# Side-chain replacements in a minibinder against a secreted protein

The target was a secreted protein, or possibly one domain of it: MRARIAAVMVTMAGIAAVTAGPATAASVTTENSPVACATVLNQPCVWQETNTSGVAGVAQVSAAPNQLTLVRVEVKTQKAWGSPWETVSSATTVKFGSARAVTQRVVTNDLKLVCATAGPALDAVKQVTTCTHPF

The starting binder had 69 residues: VTFDEDDGIAYTGGPDGSLEAMIRALEHRLRQLRREIRRAPTPEALRRFREYRRMLRVLRAERRARRAQ

The site combined an exposed target strand with a hydrophobic patch. The binder's second strand paired with that strand, Ile9 and Tyr11 making backbone hydrogen bonds to target Val94 and Thr92. Met22, on the binder's first helix, also lay against target Val94. From the second helix, Arg54, Met55, Leu59 and Glu62 covered the patch formed by target Leu68, Phe96 and Leu122.

All structures and effects on binding described here were computed, not measured. Each variant carried one or two replacements in the binder and was compared with the baseline, the best design up to that point.

## 1. E51W

Upon E51W, the complex was predicted to form far less readily. Glu51, on the second helix, had only grazed target Phe96, and with tryptophan there the binder could not be placed reliably. An indole beside a phenyl ring looks attractive, but it may have been too bulky for this spot.

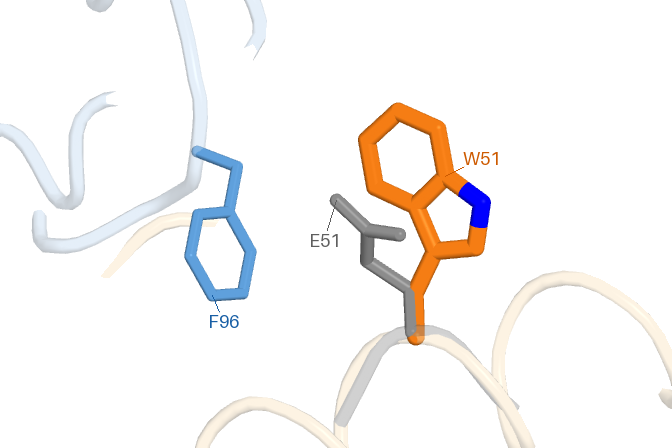
E51W overlaid on the earlier pose near target Phe96, with the old side chain gray, the new one orange and target residues blue. In every panel, a dashed line is a polar contact in that particular model; the description keeps to bonds found in a majority of the models.

## 2. E62I

The E62I variant's predicted affinity decreased sharply. Glu62 had rested against target Leu122 from the second helix, whereas the variant had no convincing pose. Glutamate can lend its methylenes to a leucine while keeping its charge in water, which a shorter, branched isoleucine perhaps could not imitate.

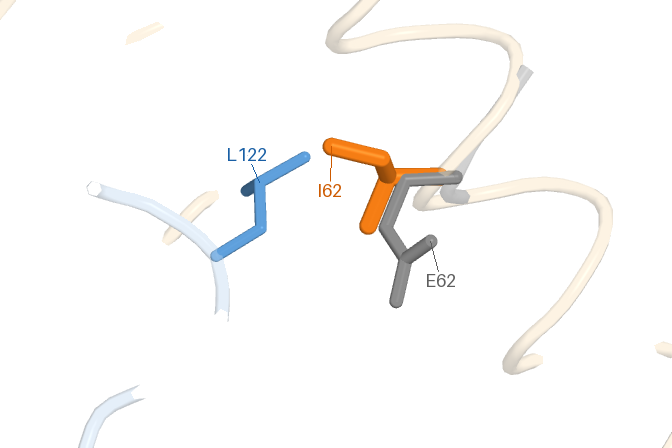
E62I overlaid on the earlier pose, beside target Leu122.

## 3. A10T

Provided A10T was present, the binder's modelled hold tightened, and this variant became the baseline. Ala10, on the pairing strand, had just brushed target Thr92 and Thr93; threonine made a hydrogen bond to Thr93. The pose shifted, and binder Ile9 lost its packing against target Val94. The new bond and threonine's preference for strands probably outweighed that loss.

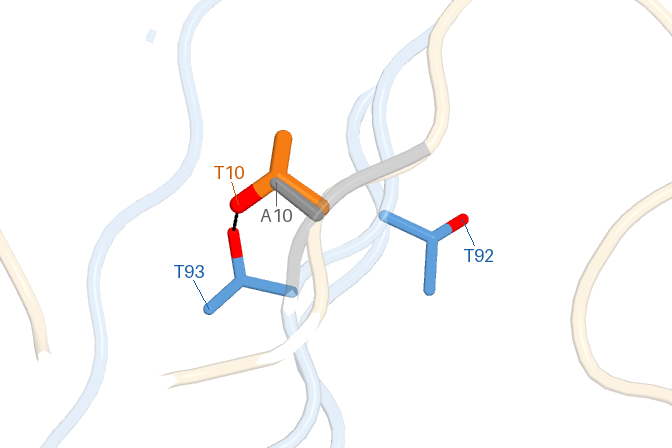
A10T with target Thr92 and Thr93.

## 4. D6N and L59Y

Relative to the baseline, D6N with L59Y seemed to leave predicted complex formation unaffected, and neither was kept. Binder loop position 6 had no persistent contact with either side chain. Leu59 had packed against target Leu68 and Leu122, while tyrosine only skimmed target Leu70. Because the binder adopted a different pose, this says little about whether tyrosine fitted the original one.

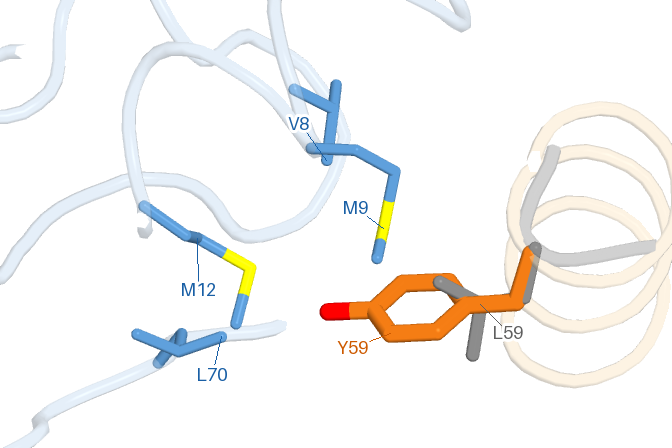
L59Y with target Val8, Met9, Met12 and Leu70, the old binder superposed on the new pose.

## 5. M22V

The computed outcome of M22V was a loss of binding. Valine still reached target Val94 from the first helix, as methionine had, but the pose shifted and binder Leu59 came away from target Leu122. The shorter side chain may have preserved its own contact at the second helix's expense.

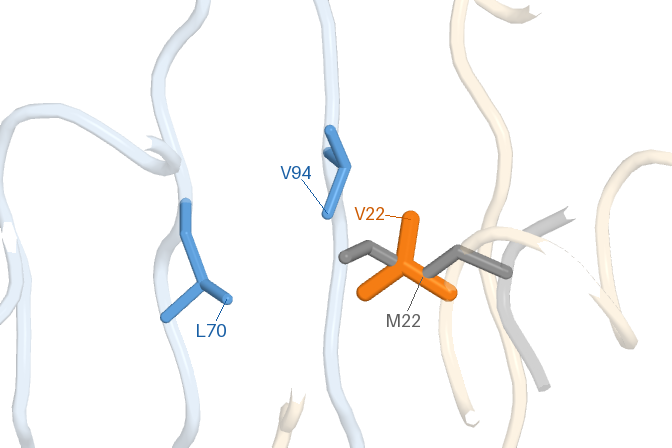
M22V with target Leu70 and Val94.

## 6. M55I

Upon M55I, the modelled complex formed less readily. Met55, on the second helix, had spanned target Leu68, Lys95 and Phe96. Isoleucine kept Leu68 and Phe96 but lost Lys95, and in the shifted pose binder Met22 left target Val94. Hydrophobicity alone was apparently insufficient without methionine's reach and flexibility.

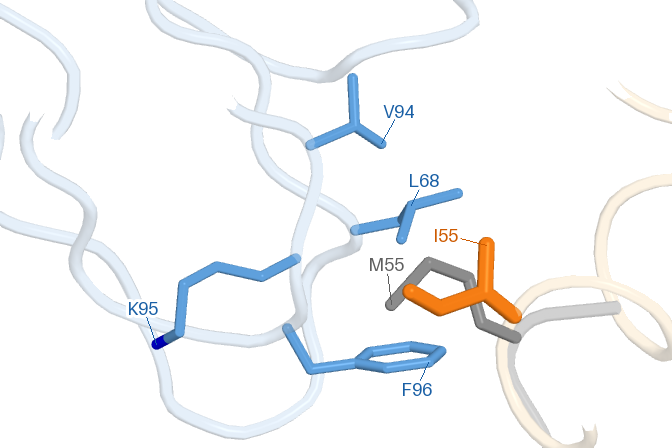
M55I among target Leu68, Val94, Lys95 and Phe96.

## 7. M55W

The M55W variant's computed affinity fell steeply. Methionine's packing against target Leu68, Lys95 and Phe96 gave way to a complex with no well-defined arrangement. Taken with isoleucine, this suggested a space shaped for a slender chain, where a rigid double ring fitted even less well than a branch.

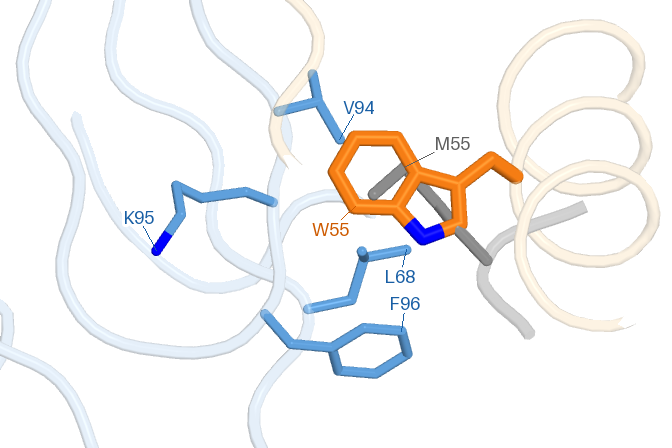
M55W among target Leu68, Val94, Lys95 and Phe96.

## 8. G8D

With G8D present, the binder's hold was predicted to loosen greatly. Gly8, on the pairing strand, had lightly touched target Val94 and Lys95, and the aspartate variant found no dependable pose. The nearby lysine might have promised a salt bridge, but the close approach of the strands probably left little room for a charged side chain.

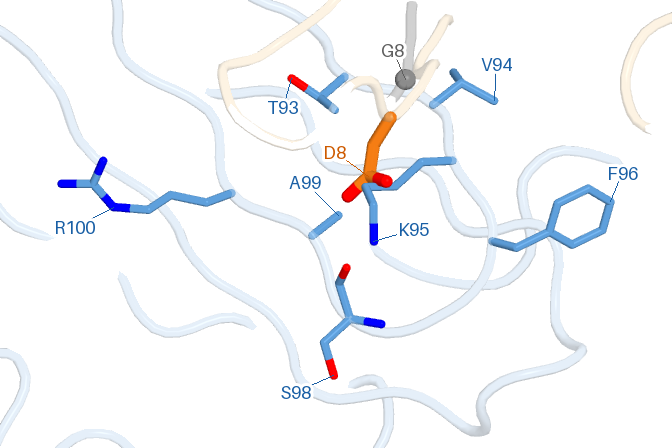
G8D overlaid on the earlier pose, with target Thr93 to Phe96 and Ser98 to Arg100.

## 9. Y11R

Relative to the baseline, Y11R seemed to strongly disfavor complex formation in the prediction. Tyr11 had bonded to target Thr92 backbone to backbone, and with arginine the binder's placement became uncertain. Arginine could in principle make the same bond, so the aromatic ring may have helped hold the strand in position.

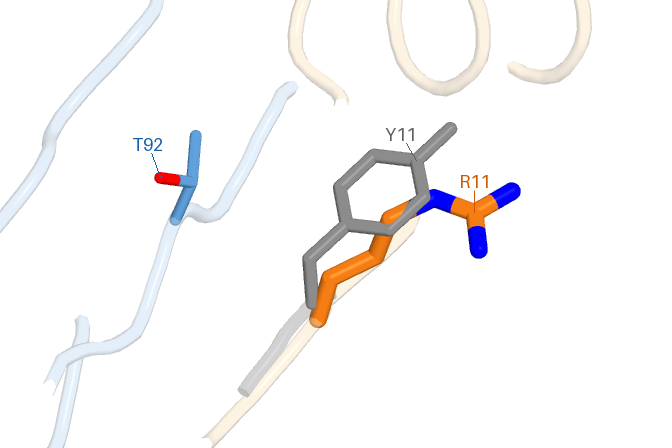
Y11R beside target Thr92.

## 10. I9V

The outcome of I9V was a predicted loss of binding. The backbone bond to target Val94 survived, but binder Gly13 lost its backbone bond to target Ser90, and binder Leu59 lost its packing against target Leu122. Removing one methyl group thus had distant effects, perhaps because Ile9 helped seat the strand within the binder's fold.

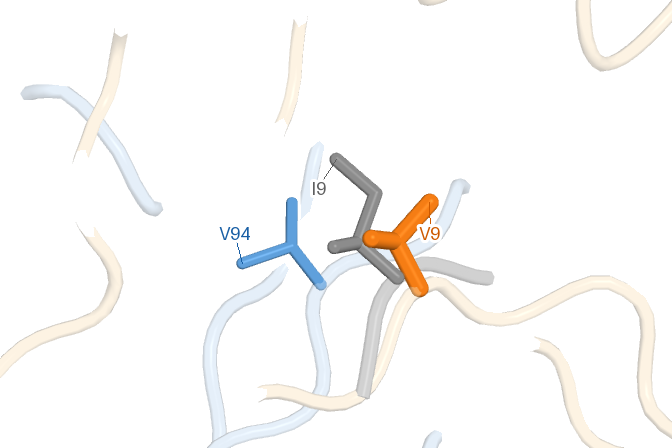
I9V beside target Val94.

## 11. Y11F

Upon Y11F, the complex was predicted to form more readily, and the replacement joined A10T in the baseline. The backbone bond to target Thr92 was unchanged, so the contacts did not explain the gain. Possibly the ring sat in nonpolar surroundings that suited it better without a hydroxyl.

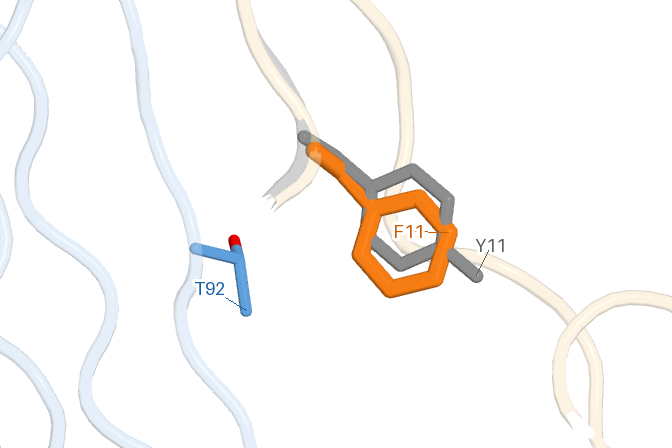
Y11F beside target Thr92.

## 12. T2N

The T2N variant's expected affinity was maintained, and the baseline stood. Neither threonine nor asparagine at this position on the binder's first strand engaged the target consistently. A polar exchange away from the interface presumably had little to disturb.

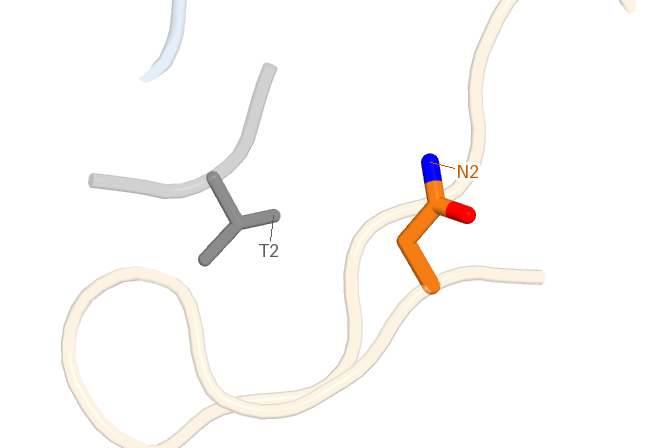
T2N, the old binder superposed on the new pose, with no target residue near enough to draw.

## 13. F11N

Once F11N was present, the binder's modelled hold loosened markedly. Asparagine retained the backbone bond to target Thr92. However, binder Asp16 lost its packing and salt bridge with target Arg72 and its hydrogen bond to Thr92, while binder Glu51 gained packing against target Phe96. As with arginine, removing the ring was costly, here perhaps because it had supported the loop that follows.

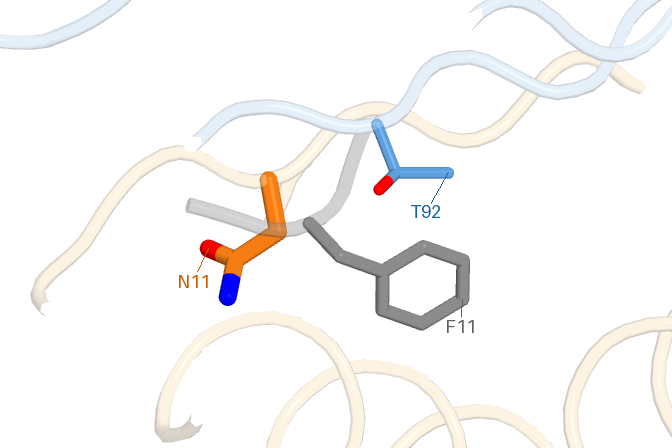
F11N beside target Thr92.

## 14. G17P

Relative to the baseline, G17P seemed to favor formation of the modelled complex, and it was carried forward. Gly17, in the loop after the pairing strand, had made no lasting contact, whereas proline settled against target Thr92. Proline also restricts the backbone, so it may have steadied the loop while adding contact surface.

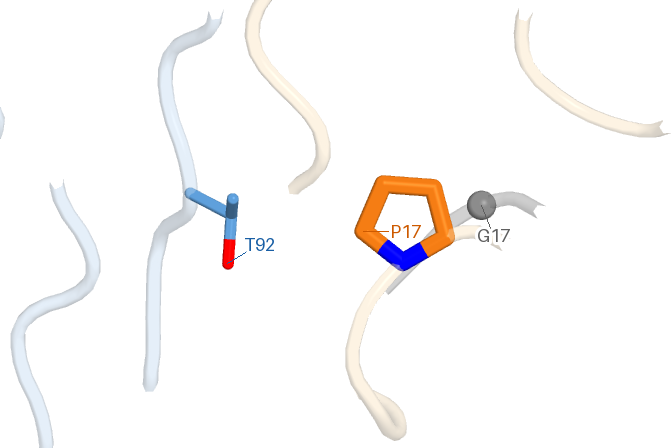
G17P beside target Thr92.

## 15. I9S and L59D

The predicted outcome of I9S with L59D was a large loss of binding. Ile9 had paired with target Val94 and Leu59 had leaned on target Leu122; the variant could not be positioned with any certainty. Serine removed hydrophobic bulk from the strand, and aspartate put a charge where a leucine had met the target. Either or both could have been responsible.

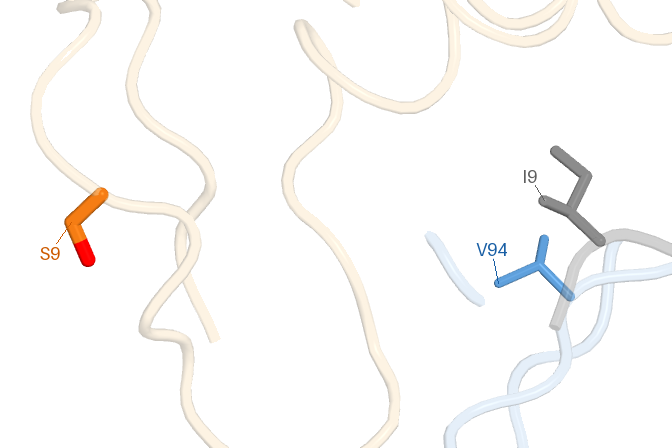
I9S overlaid on the earlier pose, beside target Val94.

## 16. D16M

Upon D16M, the computed complex formed more readily, giving a new baseline. In the binder's loop, Asp16 had packed against target Arg72 and formed a salt bridge with it. Methionine gave up the bridge but lay against both Arg72 and target Leu70. Binder Gly14 also gained a backbone hydrogen bond to Arg72, and binder Leu59 regained target Leu68. Broader nonpolar packing was apparently worth more than the ion pair.

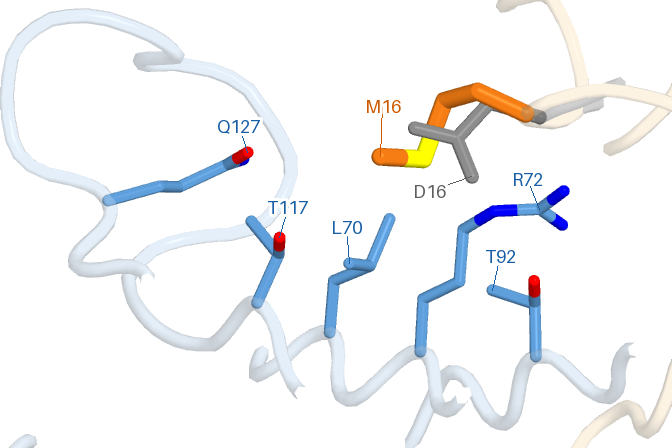
D16M with target Leu70, Arg72, Thr92, Thr117 and Gln127.

## 17. L19E

The L19E variant's predicted affinity was essentially maintained, and leucine stayed. On the first helix, both side chains made only glancing contact with target Leu122. The position was probably peripheral enough for a carboxylate to remain solvated.

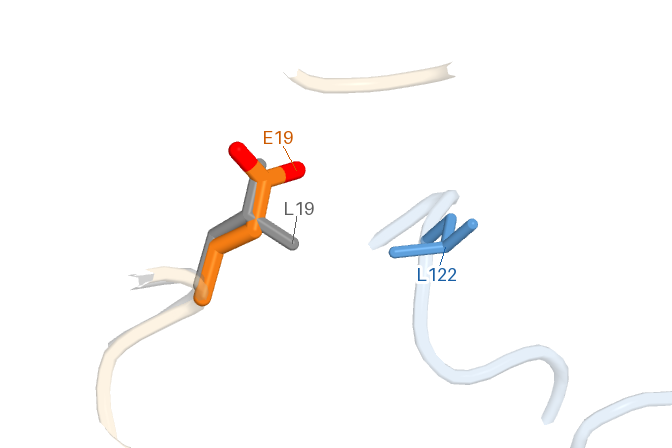
L19E near target Leu122, the old binder superposed on the new pose.

## 18. D7G and E51I

Provided D7G and E51I were both present, the binder's predicted hold tightened, and both entered the baseline. Asp7, on the pairing strand, had brushed target Lys95, and glycine brushed both Lys95 and target Val94. Binder position 51 remained at the fringe of target Phe96. These faint contacts did not explain the gain, and neither replacement was tested alone. Removing two carboxylates near a hydrophobic patch, without tryptophan's bulk, may have helped.

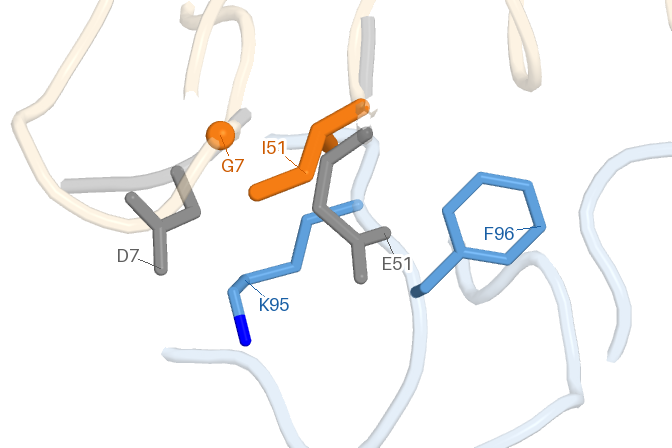
D7G and E51I with target Lys95 and Phe96.

## 19. G14E and M22L

Relative to the baseline, G14E with M22L seemed to leave computed complex formation unaffected, and the pair was not kept. In the loop, Glu14 preserved glycine's hydrogen bonds to target Arg72 and Ser90, which used the binder's backbone. Leu22 met target Val94 as methionine had, perhaps supplying the reach that valine lacked.

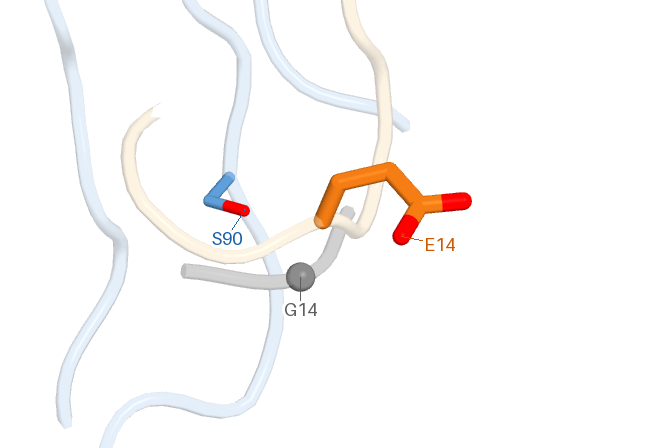
G14E beside target Ser90.

## The best design and what the target wants

The best design carried D7G, A10T, Y11F, D16M, G17P and E51I. It was predicted to bind far better than the start, and its interface was modelled with confidence.

Its sequence was: VTFDEDGGITFTGGPMPSLEAMIRALEHRLRQLRREIRRAPTPEALRRFRIYRRMLRVLRAERRARRAQ

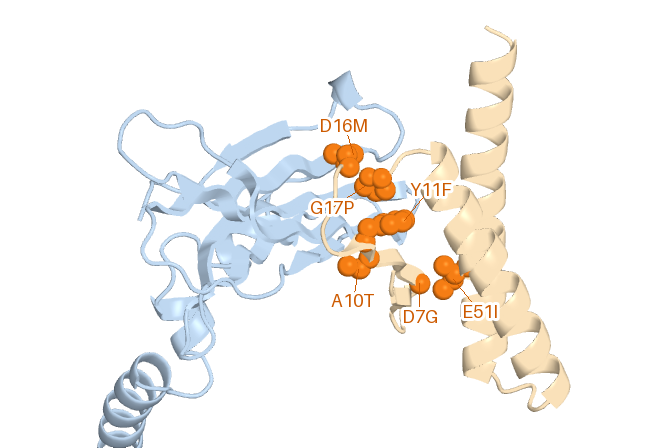
The final complex, with the target pale blue, the binder pale orange and side chains that differ from the start as orange spheres.

The predictions favored a binder strand paired with the target's, through backbone bonds from Ile9, Phe11 and Gly13 to target Val94, Thr92 and Ser90. Side chains mattered even there: isoleucine was preferred to valine at binder position 9, threonine at 10 supplied a hydrogen bond to target Thr93, and 11 called for an aromatic ring, preferably phenylalanine. In the following loop, they favored nonpolar packing, with Met16 against target Leu70 and Arg72 and Pro17 against target Thr92.

On the binder's helices, they favored methionine, or possibly leucine, at 22 against target Val94, and flexible methionine at 55 against target Leu68 and Phe96. Binder Leu59 and Glu62 covered target Leu122. Binder Thr12 and Arg54 met target Gln104 and Phe96, respectively, but were never varied, and glycine at 7 and isoleucine at 51 were supported only as a pair.

The predictions argued against aspartate at binder position 8, arginine or asparagine at 11, tryptophan at 51 or 55, and serine at 9 combined with aspartate at 59. They also disfavored the β-branched residues tried at 22, 55 and 62, suggesting that this hydrophobic surface asks for the proper reach and shape as well as nonpolar chemistry.